# Side-chain swaps in a nanobody against CutA

The target is the periplasmic divalent cation tolerance protein CutA from Granulibacter bethesdensis.

Target sequence: MTEEKPVVVYATCADEEEARRIGRALIEACLAACVNMRPHTAIYRWNGQIEEGAEFGLLIKTTASQQEAAMALIRQMHSYELPGILCLHVAGGDPAYLQWICDNAGGQR

Starting nanobody, numbered sequentially along the chain: QVQLQESGGGLVQAGGSLRLSCAASGSSISDDLAGWYRQAPGKQREFVAISYKDINVAAGSVKGRFTISRDNAKNTVYLQMNSLEPEDTAVYYCNVLVGSDNYWGQGTQVTVSA

A model of the two together, with the target as the first chain:
Amino acid sequence: MTEEKPVVVYATCADEEEARRIGRALIEACLAACVNMRPHTAIYRWNGQIEEGAEFGLLIKTTASQQEAAMALIRQMHSYELPGILCLHVAGGDPAYLQWICDNAGGQR
Amino acid sequence: QVQLQESGGGLVQAGGSLRLSCAASGSSISDDLAGWYRQAPGKQREFVAISYKDINVAAGSVKGRFTISRDNAKNTVYLQMNSLEPEDTAVYYCNVLVGSDNYWGQGTQVTVSA
């Protein structure tokens, strides 16, 4: 038997407006139960230079069965040529919260 | 309550095309996320494509070959499959999310021969 499992998809966005647009679409499509939006500063190497800049991060609470569809939607809507999009394994958590994620993202039950 | 009926599967030679249909009944699905998934023997079910509003996107492994579309007047979702390869052989499932509820069809077999 397979059980639905919560996961977190992490995506970085250029600004708050992009993060909000993508986050709202994920919620409206029922591909996520919750999206947390956070500003951050990124430090990275690009074209041989070390760059530093403001971005917005999305922590997307969804399920294993929905994570590929969620990442595909994020990729389609994203402004970057190479957006940061990761799926993070949830090693554990509060049982009621984990269940809430599974109940509120349209995962396989 | 939504019921889904897939059709259009079958046997096709490599390089060929098929169009899968998923007809929904019970209620309109025009505002809901619809998608196609596939499962080959001994493998896990994998994402193929989703359609939501004016967004239509396919998995990287089939991008450029498979296209999802809708006909809301017929309450039907389609998967156009071109340039088929033997690796595309699988049972294809239609999926619709109505709120947090998942609805699945029974599946339709697609077999691509060399």

All structures and outcomes here are computed predictions, with nothing measured in a lab.

## Round 1

Q: Would G99I with N102G be a step backward for this binder?

A: No, a predicted step forward, and it becomes the running best. In CDR3, N102 hydrogen-bonds to the backbone of target G107, whereas G102 only brushes target G106 to Q108. Position 99 grazes target C30 either way, and binder L97 gains packing against target Q66. Glycine may let the loop settle better, though neither swap is tested alone.

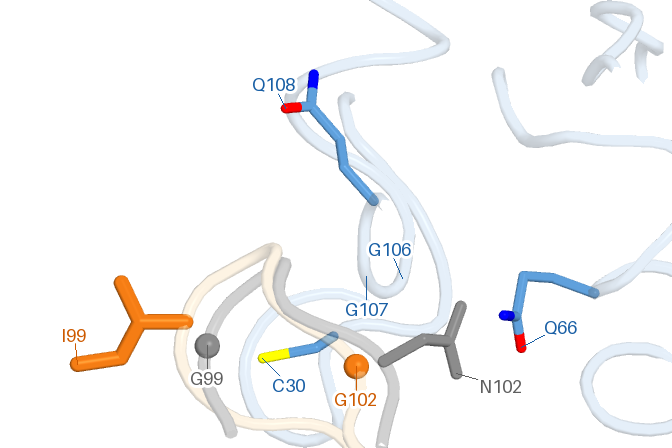
N102G and G99I near target C30, Q66 and G106 to Q108, with old side chains gray, new ones orange and target residues blue. These views use one predicted model apiece and draw its polar contacts as dashes; a bond that most other predictions lack is treated as absent in the text.

## Round 2

Q: Would adding V57A and A58Y make a stronger or a weaker candidate?

A: Stronger, by prediction, and both swaps carry forward. In CDR2, the smaller A57 keeps valine's packing against target A72 and Q76. Position 58, previously without a steady contact, now just reaches target A72. These small differences do not clearly explain the gain.

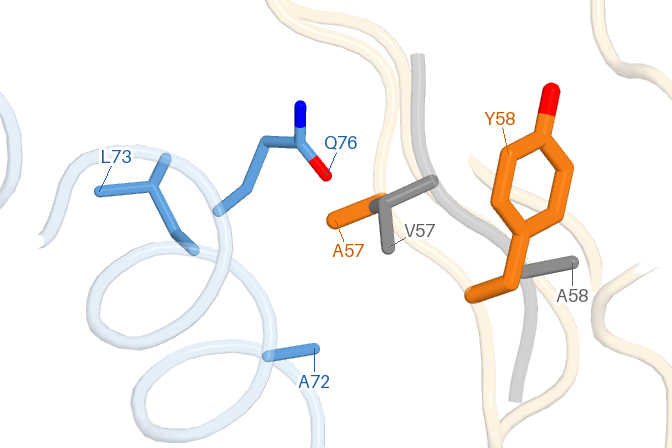
V57A and A58Y beside target A72, L73 and Q76.

## Round 3

Q: If the running best acquires I55G and G102A, which way would binding move?

A: Sharply downward, the prediction says, so neither is kept. In CDR2, I55 rests against Q76 and M77 on a target helix, while G102 skims target G107 and Q108. The variant cannot be placed reliably, so its contacts are unknown. Losing a large hydrophobic side chain at 55 is a plausible cause, but G102A may contribute.

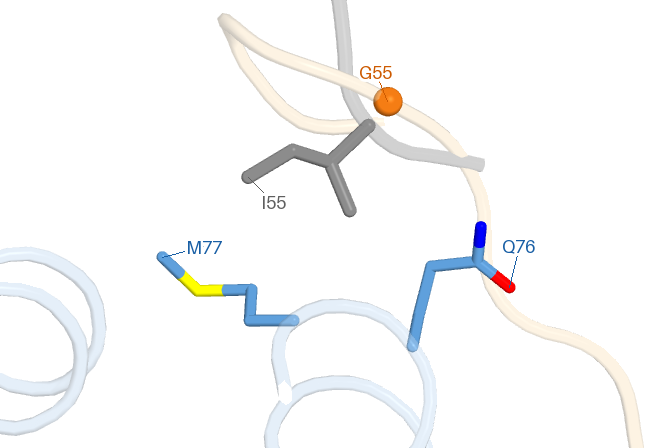
I55G near target Q76 and M77, with the variant laid onto the earlier design's pose.

## Round 4

Q: I'm deciding whether to order the I50V, V98A, D101G variant. Is it expected to bind better or worse than the running best?

A: Better; predicted binding improves, and all three swaps join the running best. In CDR2, V50 gives up isoleucine's packing on target A69 and L73, retaining a light touch on A69. In CDR3, A98 still grazes target C30, and both it and G101 now skim target G107 and Q108.

Binder G102 gains a backbone-to-backbone hydrogen bond with target G106, while the backbone of framework F47 loses its bond to target E68. Smaller side chains may let CDR3 lie closer along the target loop.

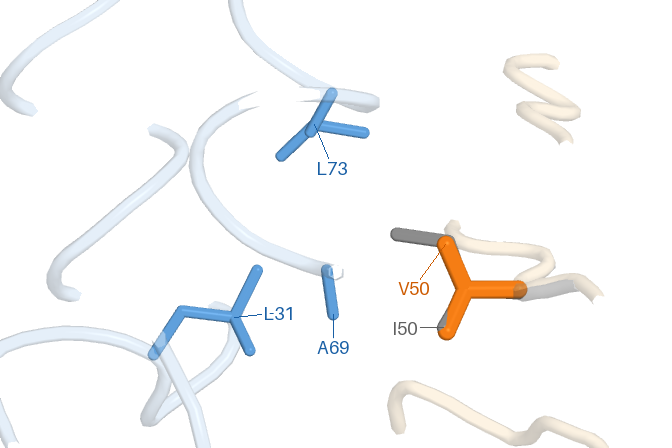
I50V beside target L31, A69 and L73.

## Round 5

Q: Is the S100R, G101R variant worse at binding than the running best?

A: Yes, it is predicted to be worse and is set aside. S100 only grazes target Q108, whereas R100 hydrogen-bonds to target N104. R101 stays loosely against target G106 and G107. Binder F47 regains its bond to target E68, but G102 loses its bond to target G106. Two bulky, positive neighbours may distort CDR3.

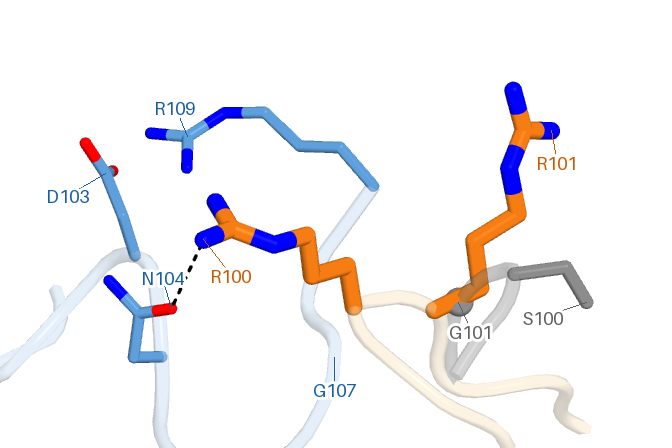
S100R and G101R near target D103, N104, G107 and R109, with the old binder laid onto the new pose.

## Round 6

Q: Would L97R with G102N set this binder back?

A: Yes, modelled binding worsens, so the running best stands. In CDR3, L97 nestles against target C30, L31 and G106. Arginine instead hydrogen-bonds to the backbone of target C30 and leans on target Q66. N102 loses glycine's bond to target G106 and finds no steady partner. The new polar contact seems a poor trade for nonpolar packing and backbone pairing.

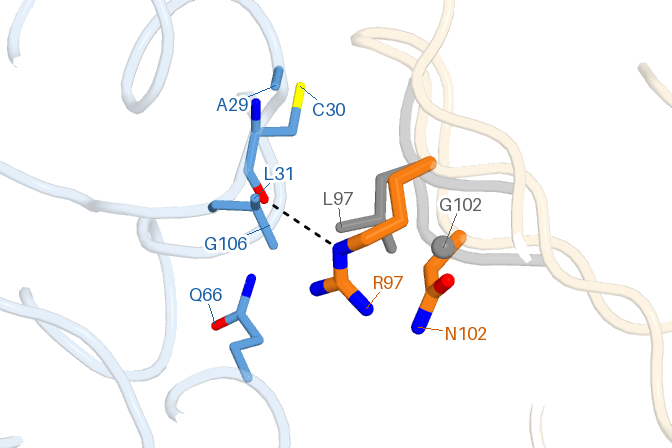
L97R and G102N among target C30, L31, Q66 and G106.

## Round 7

Q: Would the V50I, L97E variant be a stronger or a weaker candidate?

A: Weaker, the prediction suggests, and it is dropped. I50 recovers its packing on target A69 and L73. E97 exchanges leucine's packing for a hydrogen bond to the backbone of target G107, and binder G102 loses its backbone bond. Putting a charge at a nonpolar contact may cost more than I50 can repay.

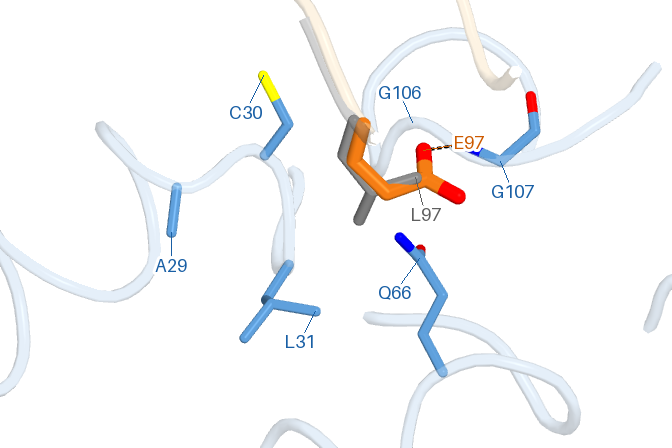
L97E among target C30, L31, Q66, G106 and G107.

## Round 8

Q: Suppose the running best acquires L97R and I99D. Where would binding go?

A: Downward, as computed, so neither swap stays. R97 lies against target C30 and Q66 but lacks leucine's packing on target L31 and G106. In the running best, I99 pairs backbone to backbone with target Q108; D99 makes only glancing contacts, and binder G102 loses its bond too. CDR3 appears to loosen its hold on the target loop.

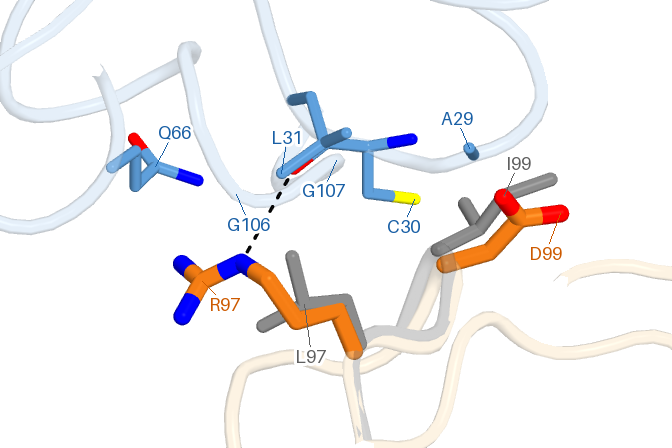
L97R and I99D near target C30, L31, Q66, G106 and G107.

## Round 9

Q: Before I order the I55L, G101T variant, should I expect better or worse binding than the running best?

A: Worse; predicted binding drops, and the running best holds. I55 now packs against target L73, Q76 and M77, and leucine keeps L73 and M77 but misses Q76. T101 brushes target G106 and G107, losing glycine's light touch on Q108. Side-chain shape may matter at 55, although threonine's added bulk could equally be responsible.

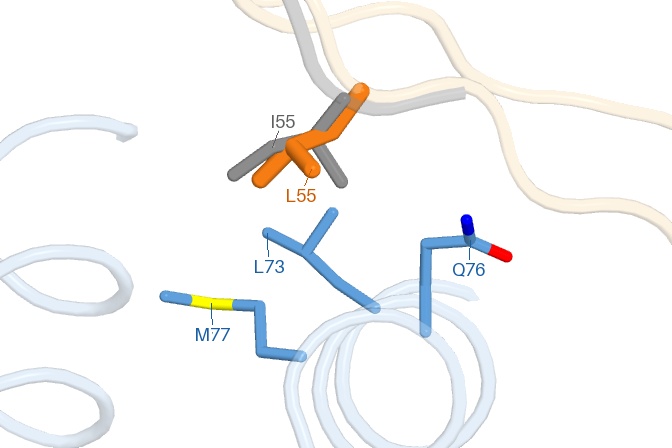
I55L against target L73, Q76 and M77.

## Round 10

Q: Is the L97R, A98V, G101R variant a poorer binder than the running best?

A: Yes, far poorer in the prediction, and it is discarded. R97 leaves leucine's contacts to pack and hydrogen-bond with target Q66. V98 and R101 lose the light contacts of their smaller predecessors, and binder G102 no longer bonds to target G106. Binder F47 regains its bond to target E68, apparently little compensation for so much of CDR3 disengaging.

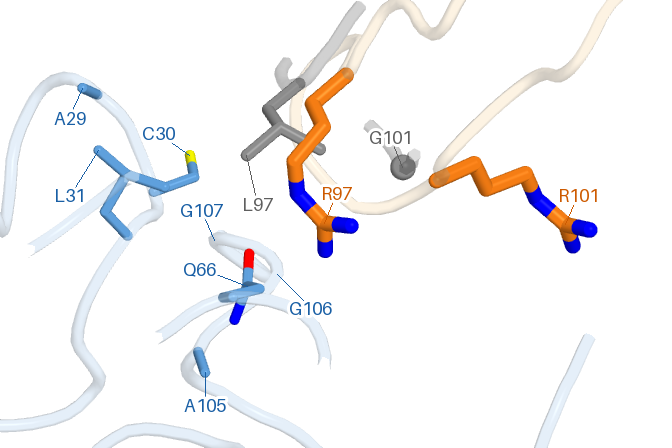
L97R and G101R near target C30, L31, Q66 and A105 to G107.

## Round 11

Q: Would Y58A, A98V and G101D together be a step backward?

A: Yes, computed binding worsens, so none is kept. Position 58 grazes target A72 either way, V98 loses alanine's light contacts, and D101 shifts to skim target G107 and R109. Binder A57 gains packing on target Q76, but I55 loses target L73, L97 loses target L31, and G102 loses its backbone bond. Such scattered changes suggest that the binder sits differently.

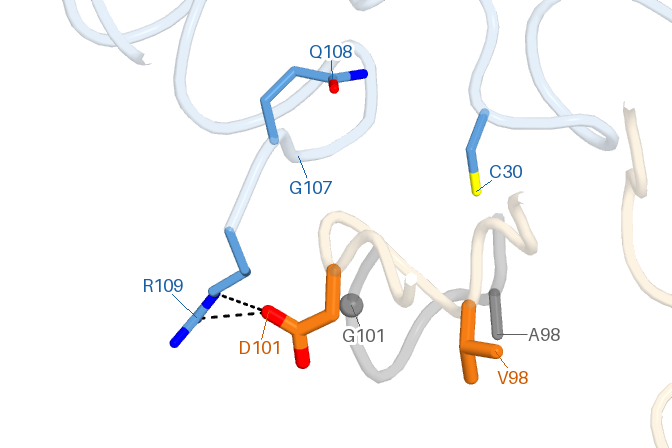
G101D and A98V near target C30 and G107 to R109.

## Round 12

Q: Would L33F with G102P give a stronger or a weaker candidate?

A: Weaker, as modelled, and the running best is unchanged. In CDR1, F33 keeps leucine's packing on target A29 and L31 and adds target A69. P102 rests on target G106 and G107 without glycine's hydrogen bond; proline restricts the backbone and has no amide hydrogen to donate. Binder L97 also loses target L31, perhaps crowded out by the new aromatic ring.

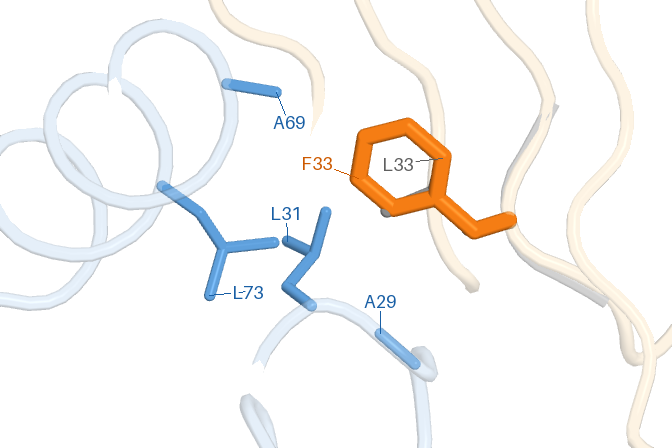
L33F among target A29, L31, A69 and L73.

## Round 13

Q: If the running best takes on S28T and G101E, in which direction would binding move?

A: Downward, according to the prediction, so both are left behind. Binder position 28, in CDR1, has no lasting target contact in either form. E101 still brushes target G107 and Q108 but no longer G106, and binder G102 loses its backbone bond. The contacts point toward G101E, though an indirect effect of S28T remains possible.

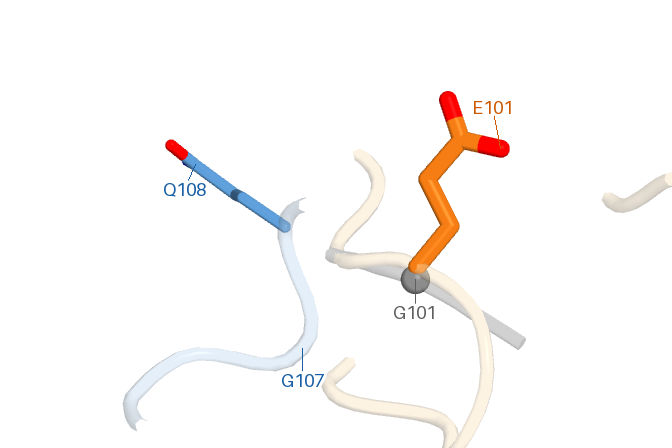
G101E beside target G107 and Q108.

## Round 14

Q: I'm considering ordering the K53G, A98I variant. Should it bind better or worse than the running best?

A: Worse; expected binding falls, and neither swap carries forward. In CDR2, K53 forms a salt bridge with target E28, which glycine cannot replace. I98 still grazes target C30 but loses alanine's light contacts with target G107 and Q108. The lost charge pair, the extra bulk in CDR3, or both could explain the drop.

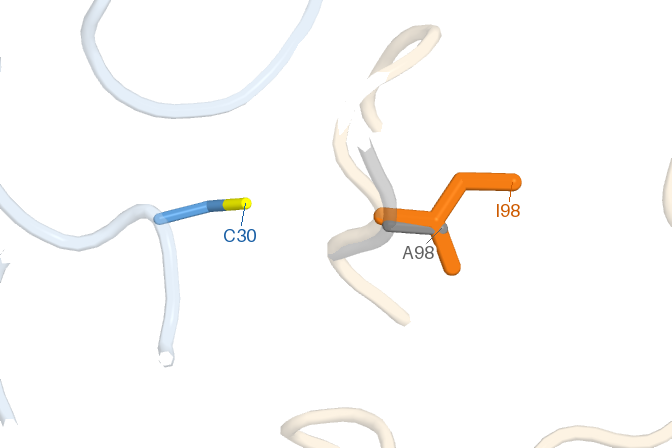
A98I beside target C30.

## Round 15

Q: Does the L97H, G101R variant bind worse than the running best?

A: Yes, in the prediction it does, and it is not adopted. H97 hydrogen-bonds to target Q66 and the backbones of target A29 and C30. It keeps leucine's packing on target C30 and G106 but loses L31. R101 only grazes target G107, binder G102 loses its backbone bond, and F47 regains its own. Added hydrogen bonds do not appear to guarantee a better fit.

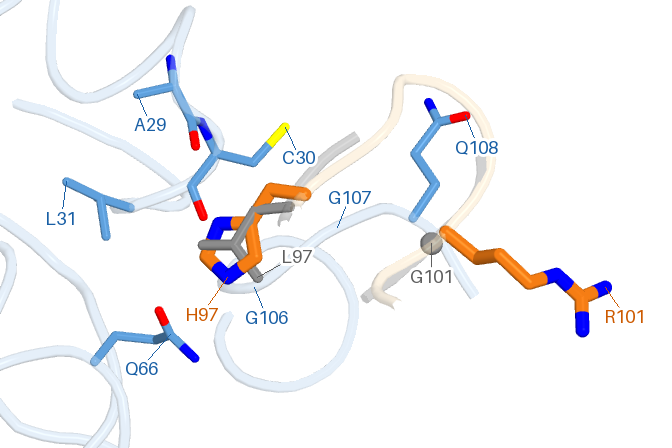
L97H and G101R among target A29 to L31, Q66 and G106 to Q108.

## Round 16

Q: Would L33S with G102A be a step backward for this binder?

A: No, the prediction is more like standing still, and the running best stays. S33 loses leucine's packing on target L31 but stays against target A29 and hydrogen-bonds to its backbone. A102 trades glycine's backbone bond for light contact with target G106 and G107. The new bond may offset the losses, or both swaps may simply be tolerated.

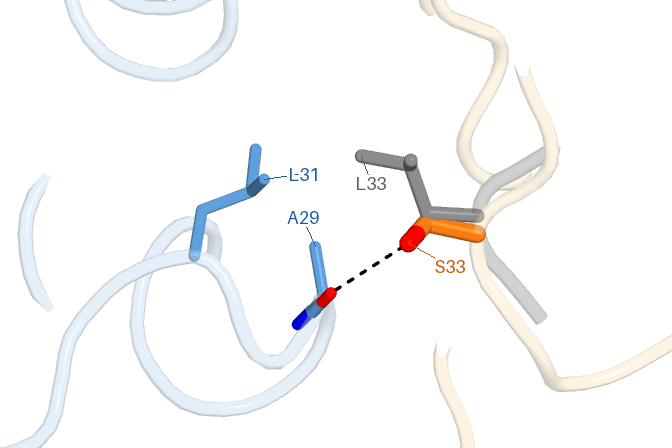
L33S beside target A29 and L31.

## What this target wants from a binder

The overall best is the round 4 design, predicted to bind far better than the start, with a confidently modelled interface. It carries I50V, V57A, A58Y, V98A, G99I, D101G and N102G.

Final sequence: QVQLQESGGGLVQAGGSLRLSCAASGSSISDDLAGWYRQAPGKQREFVAVSYKDINAYAGSVKGRFTISRDNAKNTVYLQMNSLEPEDTAVYYCNVLAISGGYWGQGTQVTVSA

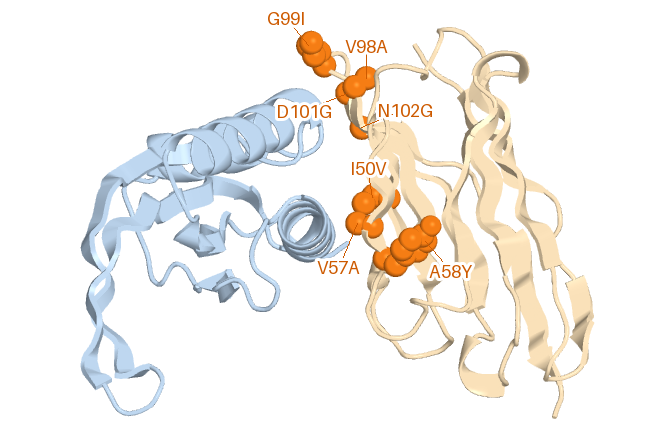
The final complex, with the target pale blue, the binder pale orange and side chains that differ from the start as orange spheres.

The predictions favor nonpolar packing against the target's helices. Binder F47 covers target E68, A69 and A72, Y52 covers target A25, E28 and A29, and a small A57 suffices against target A72. Isoleucine is the favored residue at 55, against target L73, Q76 and M77, and a positive K53 pairs with target E28.

Against the target's loops, they favor leucine at 97, on target C30, L31 and G106, and small residues at 98, 101 and 102. In that arrangement, the backbones of binder I99 and G102 bond to target Q108 and G106, respectively. The G102 bond disappears in most losing variants, yet round 16 holds level without it. That round also suggests that binder L33, on target A29 and L31, can give way to a small polar residue.

The predictions argue against charged or polar residues at 97, larger side chains at 98 and 101, and glycine at 53 or 55. Every swap comes with others, so these preferences are inferences. Across the rounds, a new side-chain hydrogen bond seldom seems to repay the loss of existing packing and backbone fit.